Nanobody variants against an HxlR-type helix-turn-helix protein

The target is a protein with an HxlR-type helix-turn-helix domain, a fold common among bacterial DNA-binding regulators.

Target sequence: MSQRHIDVSVLASEACPVSEVLDHVSGKWSIGILVAVAQGPVRFTELERSITGISRRMLTLKLRKLERDGLLVRTVHPVVPPKVEYTLTEMARELHTSLLELTDWAKRHGGNVAAAQAAYDHEHNG

Starting nanobody: QVQLQESGGGLVQPGGSLRLSCAASGFTFSDYEMRWYRQAPGEEREFVAFIGPSGRYTNYADSVKGRFTISRDNGKNTLYLQMNSLKPEDTAVYFCVANAPGRETSWGQGTQVTVSS

Computed backbone of the complex, before any changes:
């Protein structure tokens, strides 16, 4: 961000759009669900199998929240019993791309962050 | 009221091409994701292709990648599927599908594609 002017007072004084989006997708399971659905369409049982440790109740709640946030679309097939599949919206695909880059950053620098934390803690006696 | 009407199906030889169209009305077409699904006799409807509201993002089933191209014209409220290098296993009824978050799924009546010598 060299050569840019950032008005910190505007960011601090208003709800930041980035912060609001992150609040909606930063839950334990939300990123994993978005990644699993990215190649969609996927069914509920496929998602349940692909996301280690998630309960059916939690997956149901998270899918409803992501749909309410405009990040997922449900396709309901006209059969008995109804078959339901999930896909990302266009907006969610853009978000997913950004999340992958953030994940890549974390993989590249996670060790550096841990080392900096250790050095700081050593200097400041924990 | 959402209305979707497919056209362009027919009989074609293996290796041939067809272009399917889906005329949409009764909703704001440019706000909706569009899909093609297909159904062979005795089988479930299977995903074929997806296109986002702006047309920027597309996705395809592995079985059709490189052979089929989904597109849309938001000025004409029309969805397309260009099908090239057709194979007998592409024989199915093809359905146009419209979705948006929180909306009910809307399905067209389908158009028959038959790939046979």
């Amino acid at each position: 961000m060299s050569q840019r002017h950032i008005d910190v007072s505007v960011l601090a004084s208003e709800a930041c759009p980035v912060s609001e989006v992150l609040d909606h997708v930063s839950g334990k399971w939300s990123i994993g669900i978005l990644v699993a659905v990215a190649q969609g369409p996927v069914r509920f049982t496929e998602l349940e199998r692909s996301i280690t440790g998630i309960s059916r109740r939690m997956l149901t709640l998270k899918l409803r929240k992501l749909e309410r946030d405009g990040l997922l679309v449900r396709t309901v097939h006209p059969v008995v019993p109804p078959k339901v599949e999930y896909t990302l919206t266009e907006m969610a695909r853009e978000l997913h791309t950004s999340l992958l880059e953030l994940t890549d950053w974390a993989k590249r620098h996670g060790g550096n962050v841990a080392a900096a934390q250790a050095a700081y803690d050593h200097e400041h006696n924990g | 009221q959402v209305q979707l009407q497919e056209s362009g199906g027919g009989l074609v030889q293996p290796g041939g091409s067809l272009r399917l169209s889906c005329a949409a009305s009764g909703f704001t077409f440019s706000d909706y994701e569009m899909r093609w699904y297909r159904q062979a006799p005795g089988e479930e409807r299977e995903f074929v292709a997806f296109i986002g509201p702006s047309g920027r993002y597309t996705n395809y089933a592995d079985s059709v990648k490189g052979r089929f191209t989904i597109s849309r014209d938001n000025g004409k409220n029309t969805l397309y599927l260009q099908m090239n290098s057709l194979k007998p296993e592409d024989t199915a009824v093809y359905f146009c599908v419209a979705n948006a978050p929180g909306r009910e799924t809307s399905w067209g009546q389908g158009t028959q594609v038959t790939v046979s010598s």

The site spans the target's strands around Val73 to His77 and Lys83 to Leu88, and the helix carrying Glu90, Arg93 and Glu94. The nanobody meets the strands with CDR3 and framework residues, and the helix with CDR2. Numbering is sequential along each chain rather than by an antibody scheme, and every swap is in the binder. All structures and binding outcomes here are computer predictions, not measurements.

The first variant changes asparagine 99 to aspartate and proline 101 to tyrosine in CDR3. Asn99 hydrogen-bonds to target Thr75 and the Arg74 backbone, while Pro101 rests against target Gly70, Val73 and Thr89. The predicted interaction suffers badly. No reliable bound arrangement emerges. Aspartate lacks the amide's hydrogen-bond donor and tyrosine may be too bulky, so either could be responsible.

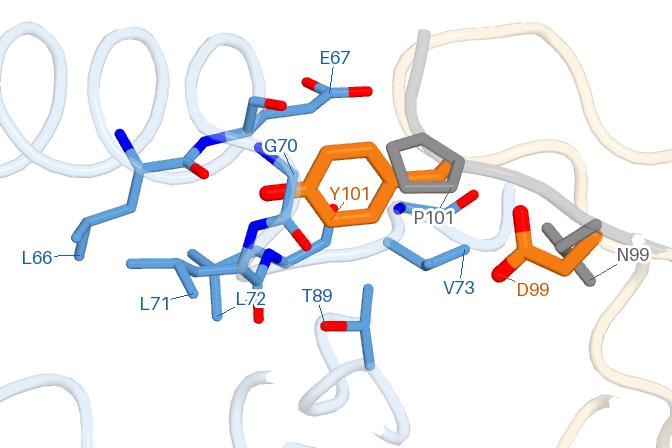
Asparagine 99 to aspartate and proline 101 to tyrosine, overlaid on the earlier pose near target Gly70, Val73, Arg74 and Thr89, with old side chains gray, new ones orange and target residues blue. The close-ups each come from a single predicted structure, whose polar contacts are dashed; the description keeps to bonds found in a majority of the models.

Again from the starting design, arginine 35 goes to serine and phenylalanine 50 to methionine. Arg35 in CDR1 hydrogen-bonds to target Thr87, and Phe50 in CDR2 grazes target Leu88 and Arg93. Modeled binding worsens sharply. The complex is too uncertain to interpret, though serine is probably too short to reach Thr87.

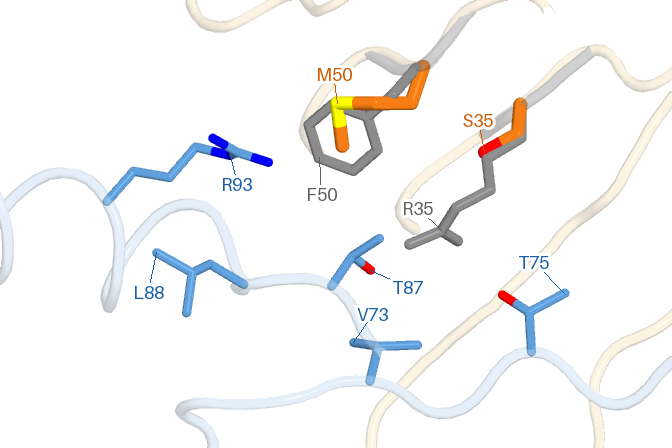
Arginine 35 to serine and phenylalanine 50 to methionine, overlaid on the earlier pose near target Thr87, Leu88 and Arg93.

Next come glutamate 33 to aspartate and proline 53 to alanine. Glu33 in CDR1 lies against target Val73, and Pro53 in CDR2 against target Glu90. The computed call is better. Asp33 hydrogen-bonds to the Glu90 backbone despite their like charges, and Ala53 bonds to Glu90 through its own backbone, which offers an NH that proline lacks. Binder Phe50 and Asn59 also settle against target Arg93. A closer fit to the helix may explain the gain, and the pair becomes the current lead.

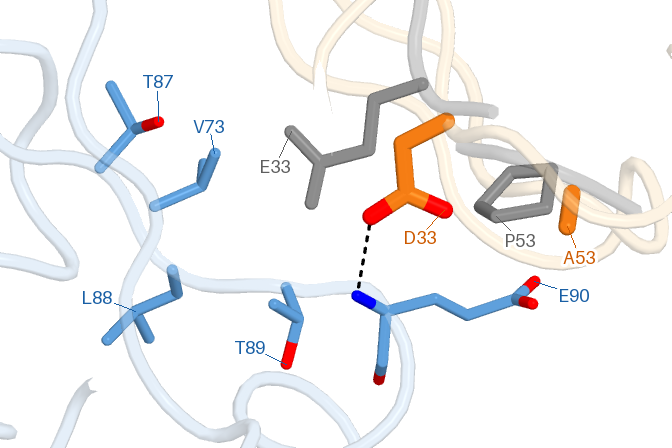
Glutamate 33 to aspartate and proline 53 to alanine, with target Val73, Thr89 and Glu90.

Another variant takes arginine 56 to tyrosine and proline 101 to threonine. Arg56 in CDR2 forms a salt bridge with target Glu94, and Pro101 now touches target Glu67 as well as its earlier partners. These swaps should make binding weaker. Tyr56 only brushes Glu90. Thr101 bonds to the target's Leu72 backbone but leaves Val73 and Thr89, and binder Gly102 loses its bond to Glu67. Both the missing charge pair and the altered loop plausibly contribute.

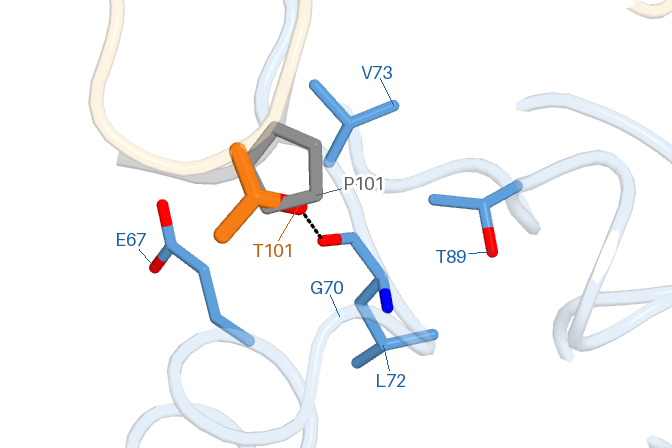
Proline 101 to threonine, with target Glu67, Gly70, Leu72, Val73 and Thr89.

Arginine 35 to leucine is paired with tyrosine 57 to asparagine. Arg35 bonds to target Thr87, while Tyr57 in CDR2 lies across target Glu90, Arg93 and Glu94. In the model, this greatly impairs binding. No dependable pose results. Leucine's side chain cannot hydrogen-bond and asparagine covers less of the helix, so both sites may lose their hold.

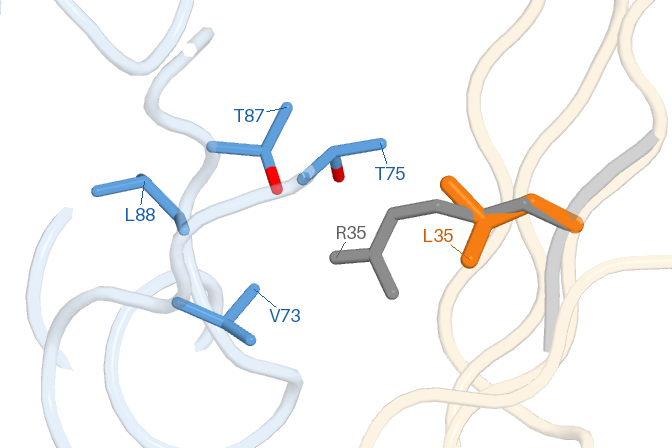
Arginine 35 to leucine, overlaid on the earlier pose near target Thr87 and Leu88.

The next swaps are aspartate 33 to glutamine and glycine 55 to histidine. Asp33 bonds to the target's Glu90 backbone, and Gly55 in CDR2 lies at the edge of that residue. The modeled interaction suffers. Both new side chains merely skim the target, and binder Asn59 no longer rests on Arg93. Removing the like charge brings no net gain, perhaps because the longer glutamine misses the backbone bond.

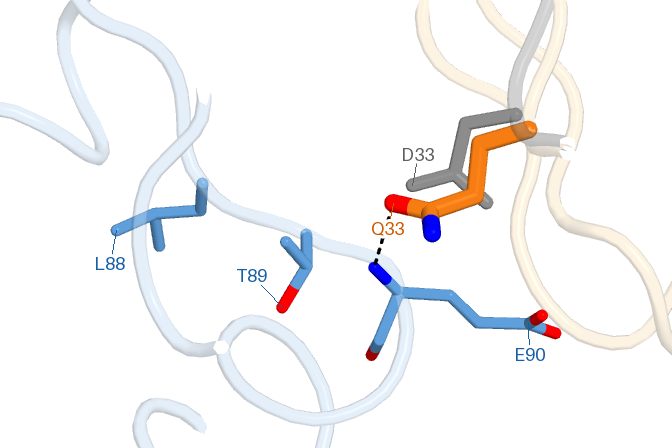
Aspartate 33 to glutamine, with target Leu88, Thr89 and Glu90.

Phenylalanine 50 then goes to valine and glycine 102 to phenylalanine. Phe50 leans on target Glu90 and Arg93, and the Gly102 backbone in CDR3 bonds to target Glu67. Predicted binding worsens. Val50 has no lasting contact, and Phe102 lies against target Glu67 and Arg68 without the bond. Binder Tyr57 gains a bond to Arg93, but Asp33 loses its own to Glu90. The new packing apparently does not repay these losses.

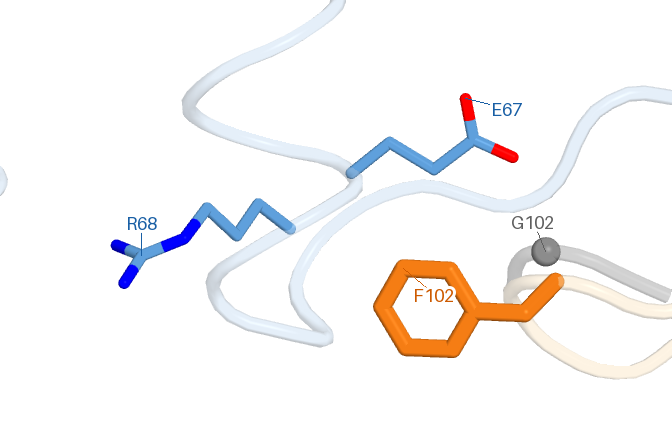
Glycine 102 to phenylalanine, with target Glu67 and Arg68.

Within CDR2, glycine 55 goes to serine and asparagine 59 to glutamine. Gly55 grazes target Glu90, and Asn59 rests on target Arg93. The prediction comes out better. Ser55 remains peripheral, but Gln59 hydrogen-bonds to Arg93 and the backbone of target Ala38 and Gly40, and binder Arg56 adds a backbone bond to Glu90. Glutamine's extra reach is a likely reason, although it is not tested alone. Both swaps join the current lead.

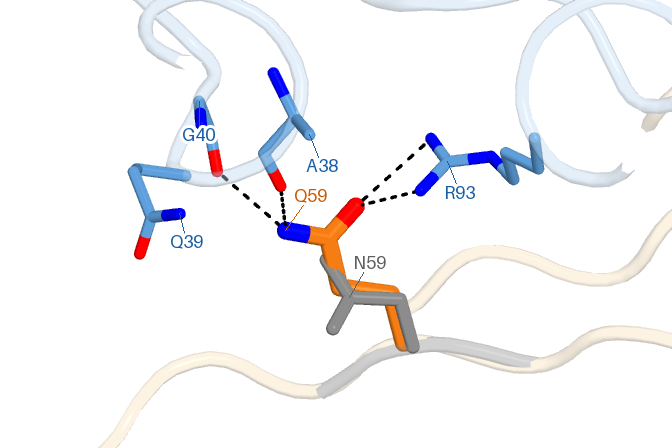
Asparagine 59 to glutamine, with target Ala38, Gln39, Gly40 and Arg93.

Serine 55 to isoleucine comes with glycine 102 to leucine. Ser55 has little contact with target Glu90, and Gly102 bonds to target Glu67. Binding is expected to be weaker. Ile55 stays marginal, while Leu102 keeps the bond and adds packing. Binder Arg35 gains a bond to the target's Leu88 backbone, but Asn99 loses its bond to Arg74. A side chain at 102 may disturb CDR3, though the contacts give no clear explanation.

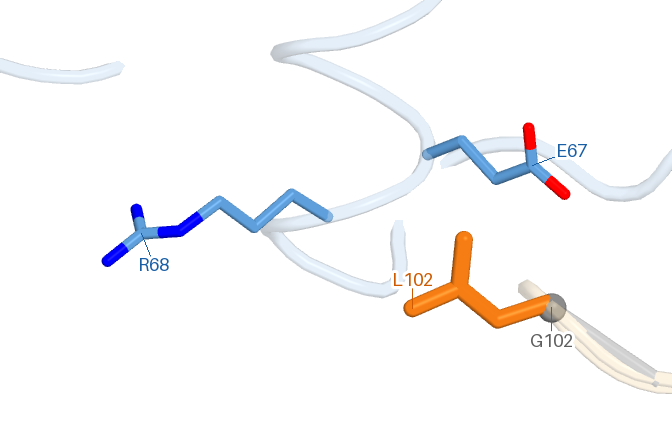
Glycine 102 to leucine, with target Glu67 and Arg68.

Glycine 52 to serine and alanine 100 to glycine alter residues that only brush target Glu90 and Val73, respectively. The swaps appear to leave modeled binding about the same. Ser52 presses against Glu90, but binder Asp33 and Ala53 lose their bonds there, and Gly100 stays marginal. Gains and losses may cancel, and the current lead stands.

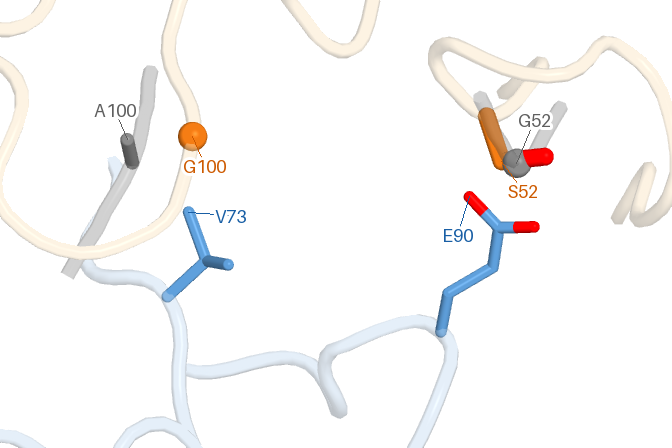
Glycine 52 to serine and alanine 100 to glycine, with target Val73 and Glu90.

Aspartate 33 returns to glutamate alongside serine 54 to arginine. Asp33 bonds to the target's Glu90 backbone, and Ser54 in CDR2 holds Glu90 through both backbone and hydroxyl. The computed interaction suffers. Glu33 keeps the bond and touches target Thr89, but Arg54 retains only its backbone bond and forms no salt bridge. A small hydroxyl may suit this spot better than a long, positively charged chain.

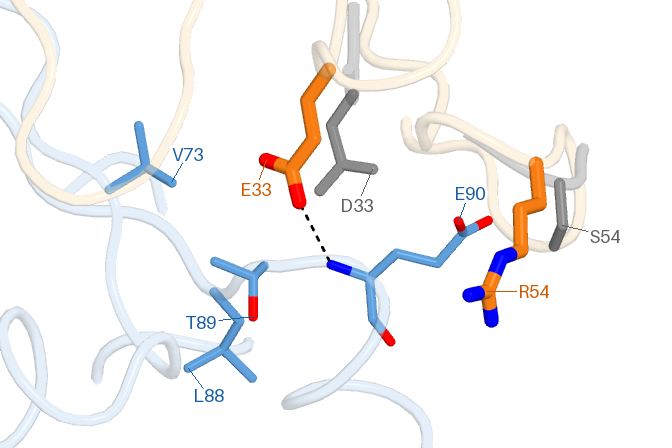
Aspartate 33 to glutamate and serine 54 to arginine, with target Thr89 and Glu90.

Serine 54 to aspartate and arginine 56 to asparagine replace the hydroxyl bonded to target Glu90 and the charge paired with target Glu94. Binding worsens in the prediction. The backbone bonds survive, but Asp54 puts a negative charge beside Glu90 and Asn56 forms no salt bridge. Both changes probably make CDR2 a poorer match for these acidic residues.

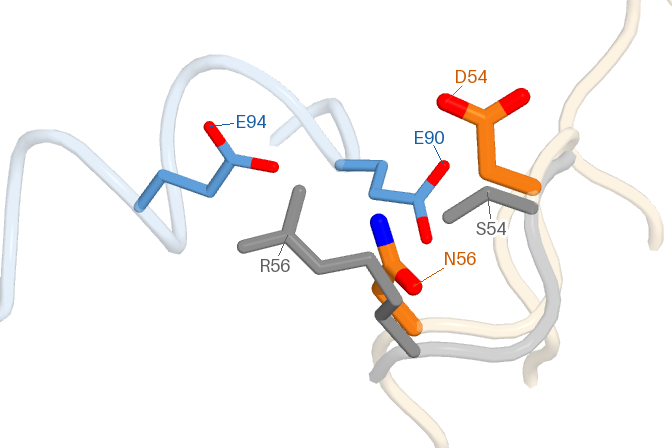
Serine 54 to aspartate and arginine 56 to asparagine, with target Glu90 and Glu94.

The next variant has aspartate 33 to alanine and asparagine 99 to aspartate. The old residues bond to target Glu90 and to target Arg74 and Thr75, respectively. The computed call is far worse. No trustworthy complex forms. Both variants containing Asp99 end this way, which casts suspicion on it, although Ala33 also removes a hydrogen-bonding group.

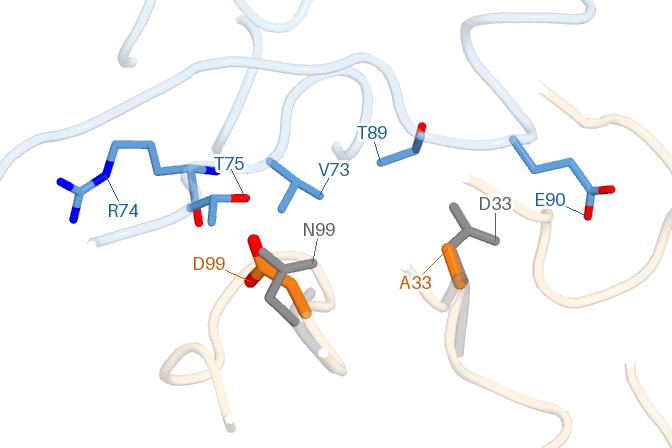
Aspartate 33 to alanine and asparagine 99 to aspartate, overlaid on the earlier pose near target Arg74, Thr75 and Glu90.

In CDR1, aspartate 31 goes to threonine and arginine 35 to lysine. Asp31 has no regular target contact, and Arg35 bonds to target Thr87. The pair should make binding tighter. Lys35 keeps that bond and also packs against Thr87, and binder Phe50 rests on Glu90. Thr31 stays off the interface. The slimmer lysine may fit better, though removing the charge at 31 could also help. This becomes the current lead.

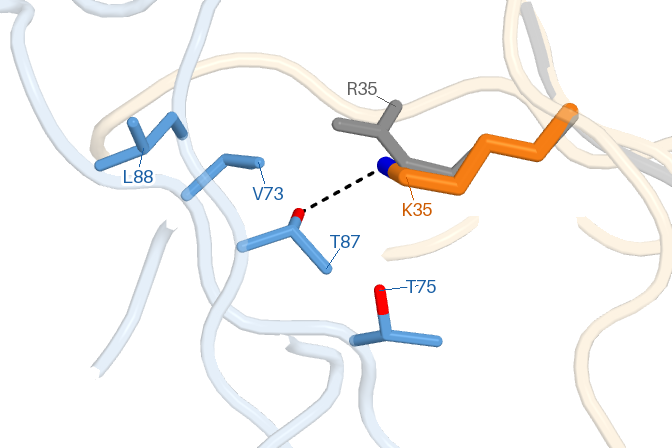
Arginine 35 to lysine, with target Val73, Thr75, Thr87 and Leu88.

Alanine 53 to glutamine accompanies asparagine 99 to histidine. The Ala53 backbone bonds to target Glu90, and Asn99 touches target Val73 while bonding to Arg74 and Thr75. Modeled binding is severely impaired. Gln53 keeps its bond, but His99 retains only the Val73 contact, and binder Pro101 and Gly102 lose their hold on Glu67. The ring seems unable to reproduce the amide's bonding geometry.

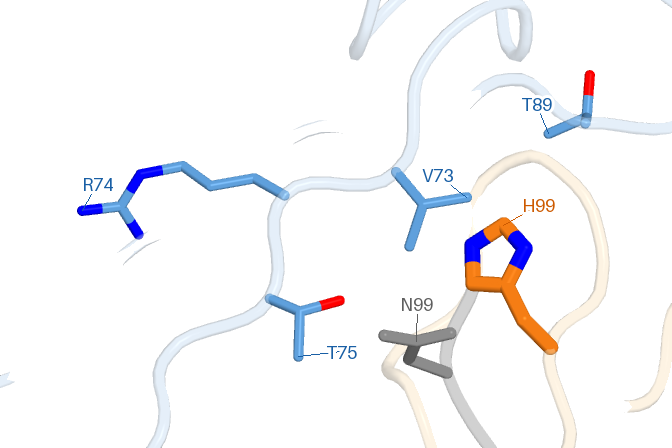
Asparagine 99 to histidine, with target Val73, Arg74, Thr75 and Thr89.

Alanine 53 to lysine is combined with proline 101 to glycine. Ala53 bonds to target Glu90, and Pro101 nestles among target Glu67, Gly70, Val73 and Thr89. The predicted interaction suffers greatly. Lys53 keeps the backbone bond without forming a salt bridge. Gly101 hardly reaches the target, and binder Asn99 loses its Arg74 bond. Despite new bonds elsewhere, the loss of proline's packing and rigidity probably loosens CDR3.

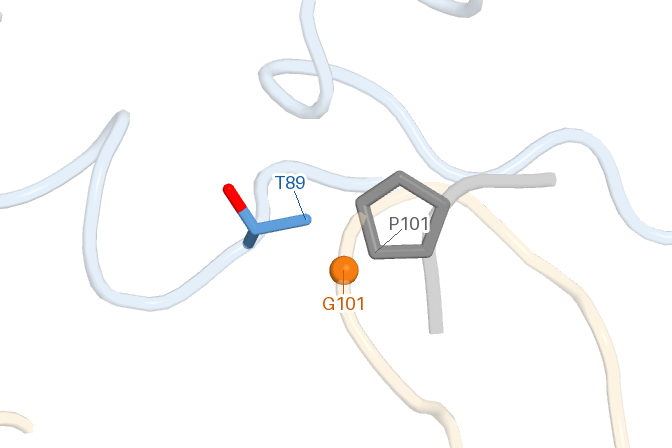
Proline 101 to glycine beside target Thr89, with the earlier binder overlaid on the new pose.

Aspartate 33 to glutamate now comes with serine 55 to alanine. Asp33 bonds to the target's Glu90 backbone, which Ser55 lies near with little contact. Computed binding worsens. Glu33 keeps the bond but packs on target Thr89, binder Phe50 and Ala53 lose contacts with Glu90, and Pro101 leaves Glu67. Since Ala55 remains peripheral, the extra length at 33 is the likelier cause.

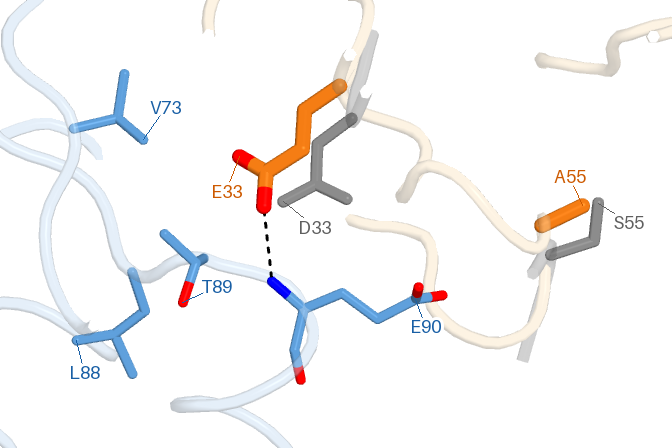
Aspartate 33 to glutamate and serine 55 to alanine, with target Thr89 and Glu90.

The best design overall carries Thr31, Asp33, Lys35, Ala53, Ser55 and Gln59. It is predicted to bind far better than the starting nanobody, with a confidently modeled interface.

Final nanobody: QVQLQESGGGLVQPGGSLRLSCAASGFTFSTYDMKWYRQAPGEEREFVAFIGASSRYTQYADSVKGRFTISRDNGKNTLYLQMNSLKPEDTAVYFCVANAPGRETSWGQGTQVTVSS

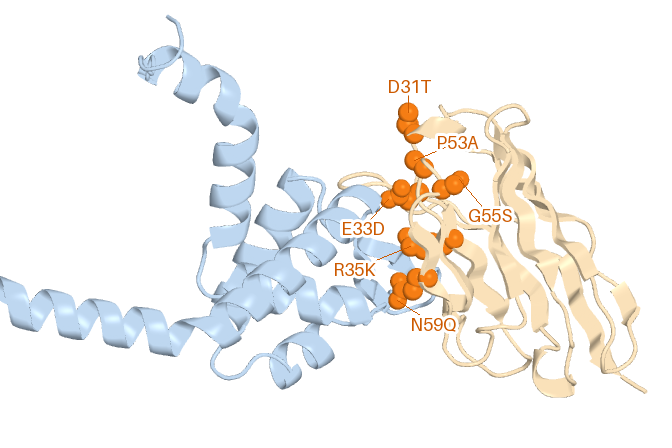
The final complex, with the target pale blue, the binder pale orange and side chains that differ from the start as orange spheres.

The predictions favor a binder that surrounds target Glu90 with hydrogen bonds, using a short aspartate at 33, a free backbone NH at 53 and a small hydroxyl at 54. Along that helix they favor aromatic rings at 50 and 57, arginine at 56 for target Glu94, and glutamine at 59 for target Arg93. Target Thr87 suits a long, positively charged donor at 35, with lysine in the best design.

On the strand side, the predictions favor keeping the binder's Asn99 amide, Pro101 ring and Gly102. Binder Tyr37, Glu44, Arg45, Phe47, Thr105 and Trp107 also carry the interface, but their alternatives are untested. The changes to avoid are longer side chains at 33, short or nonpolar ones at 35, added negative charge at 54 or 99, loss of the positive charge at 56, and bulk at 101 or 102. Because the swaps all come in pairs, each single-position preference remains an inference.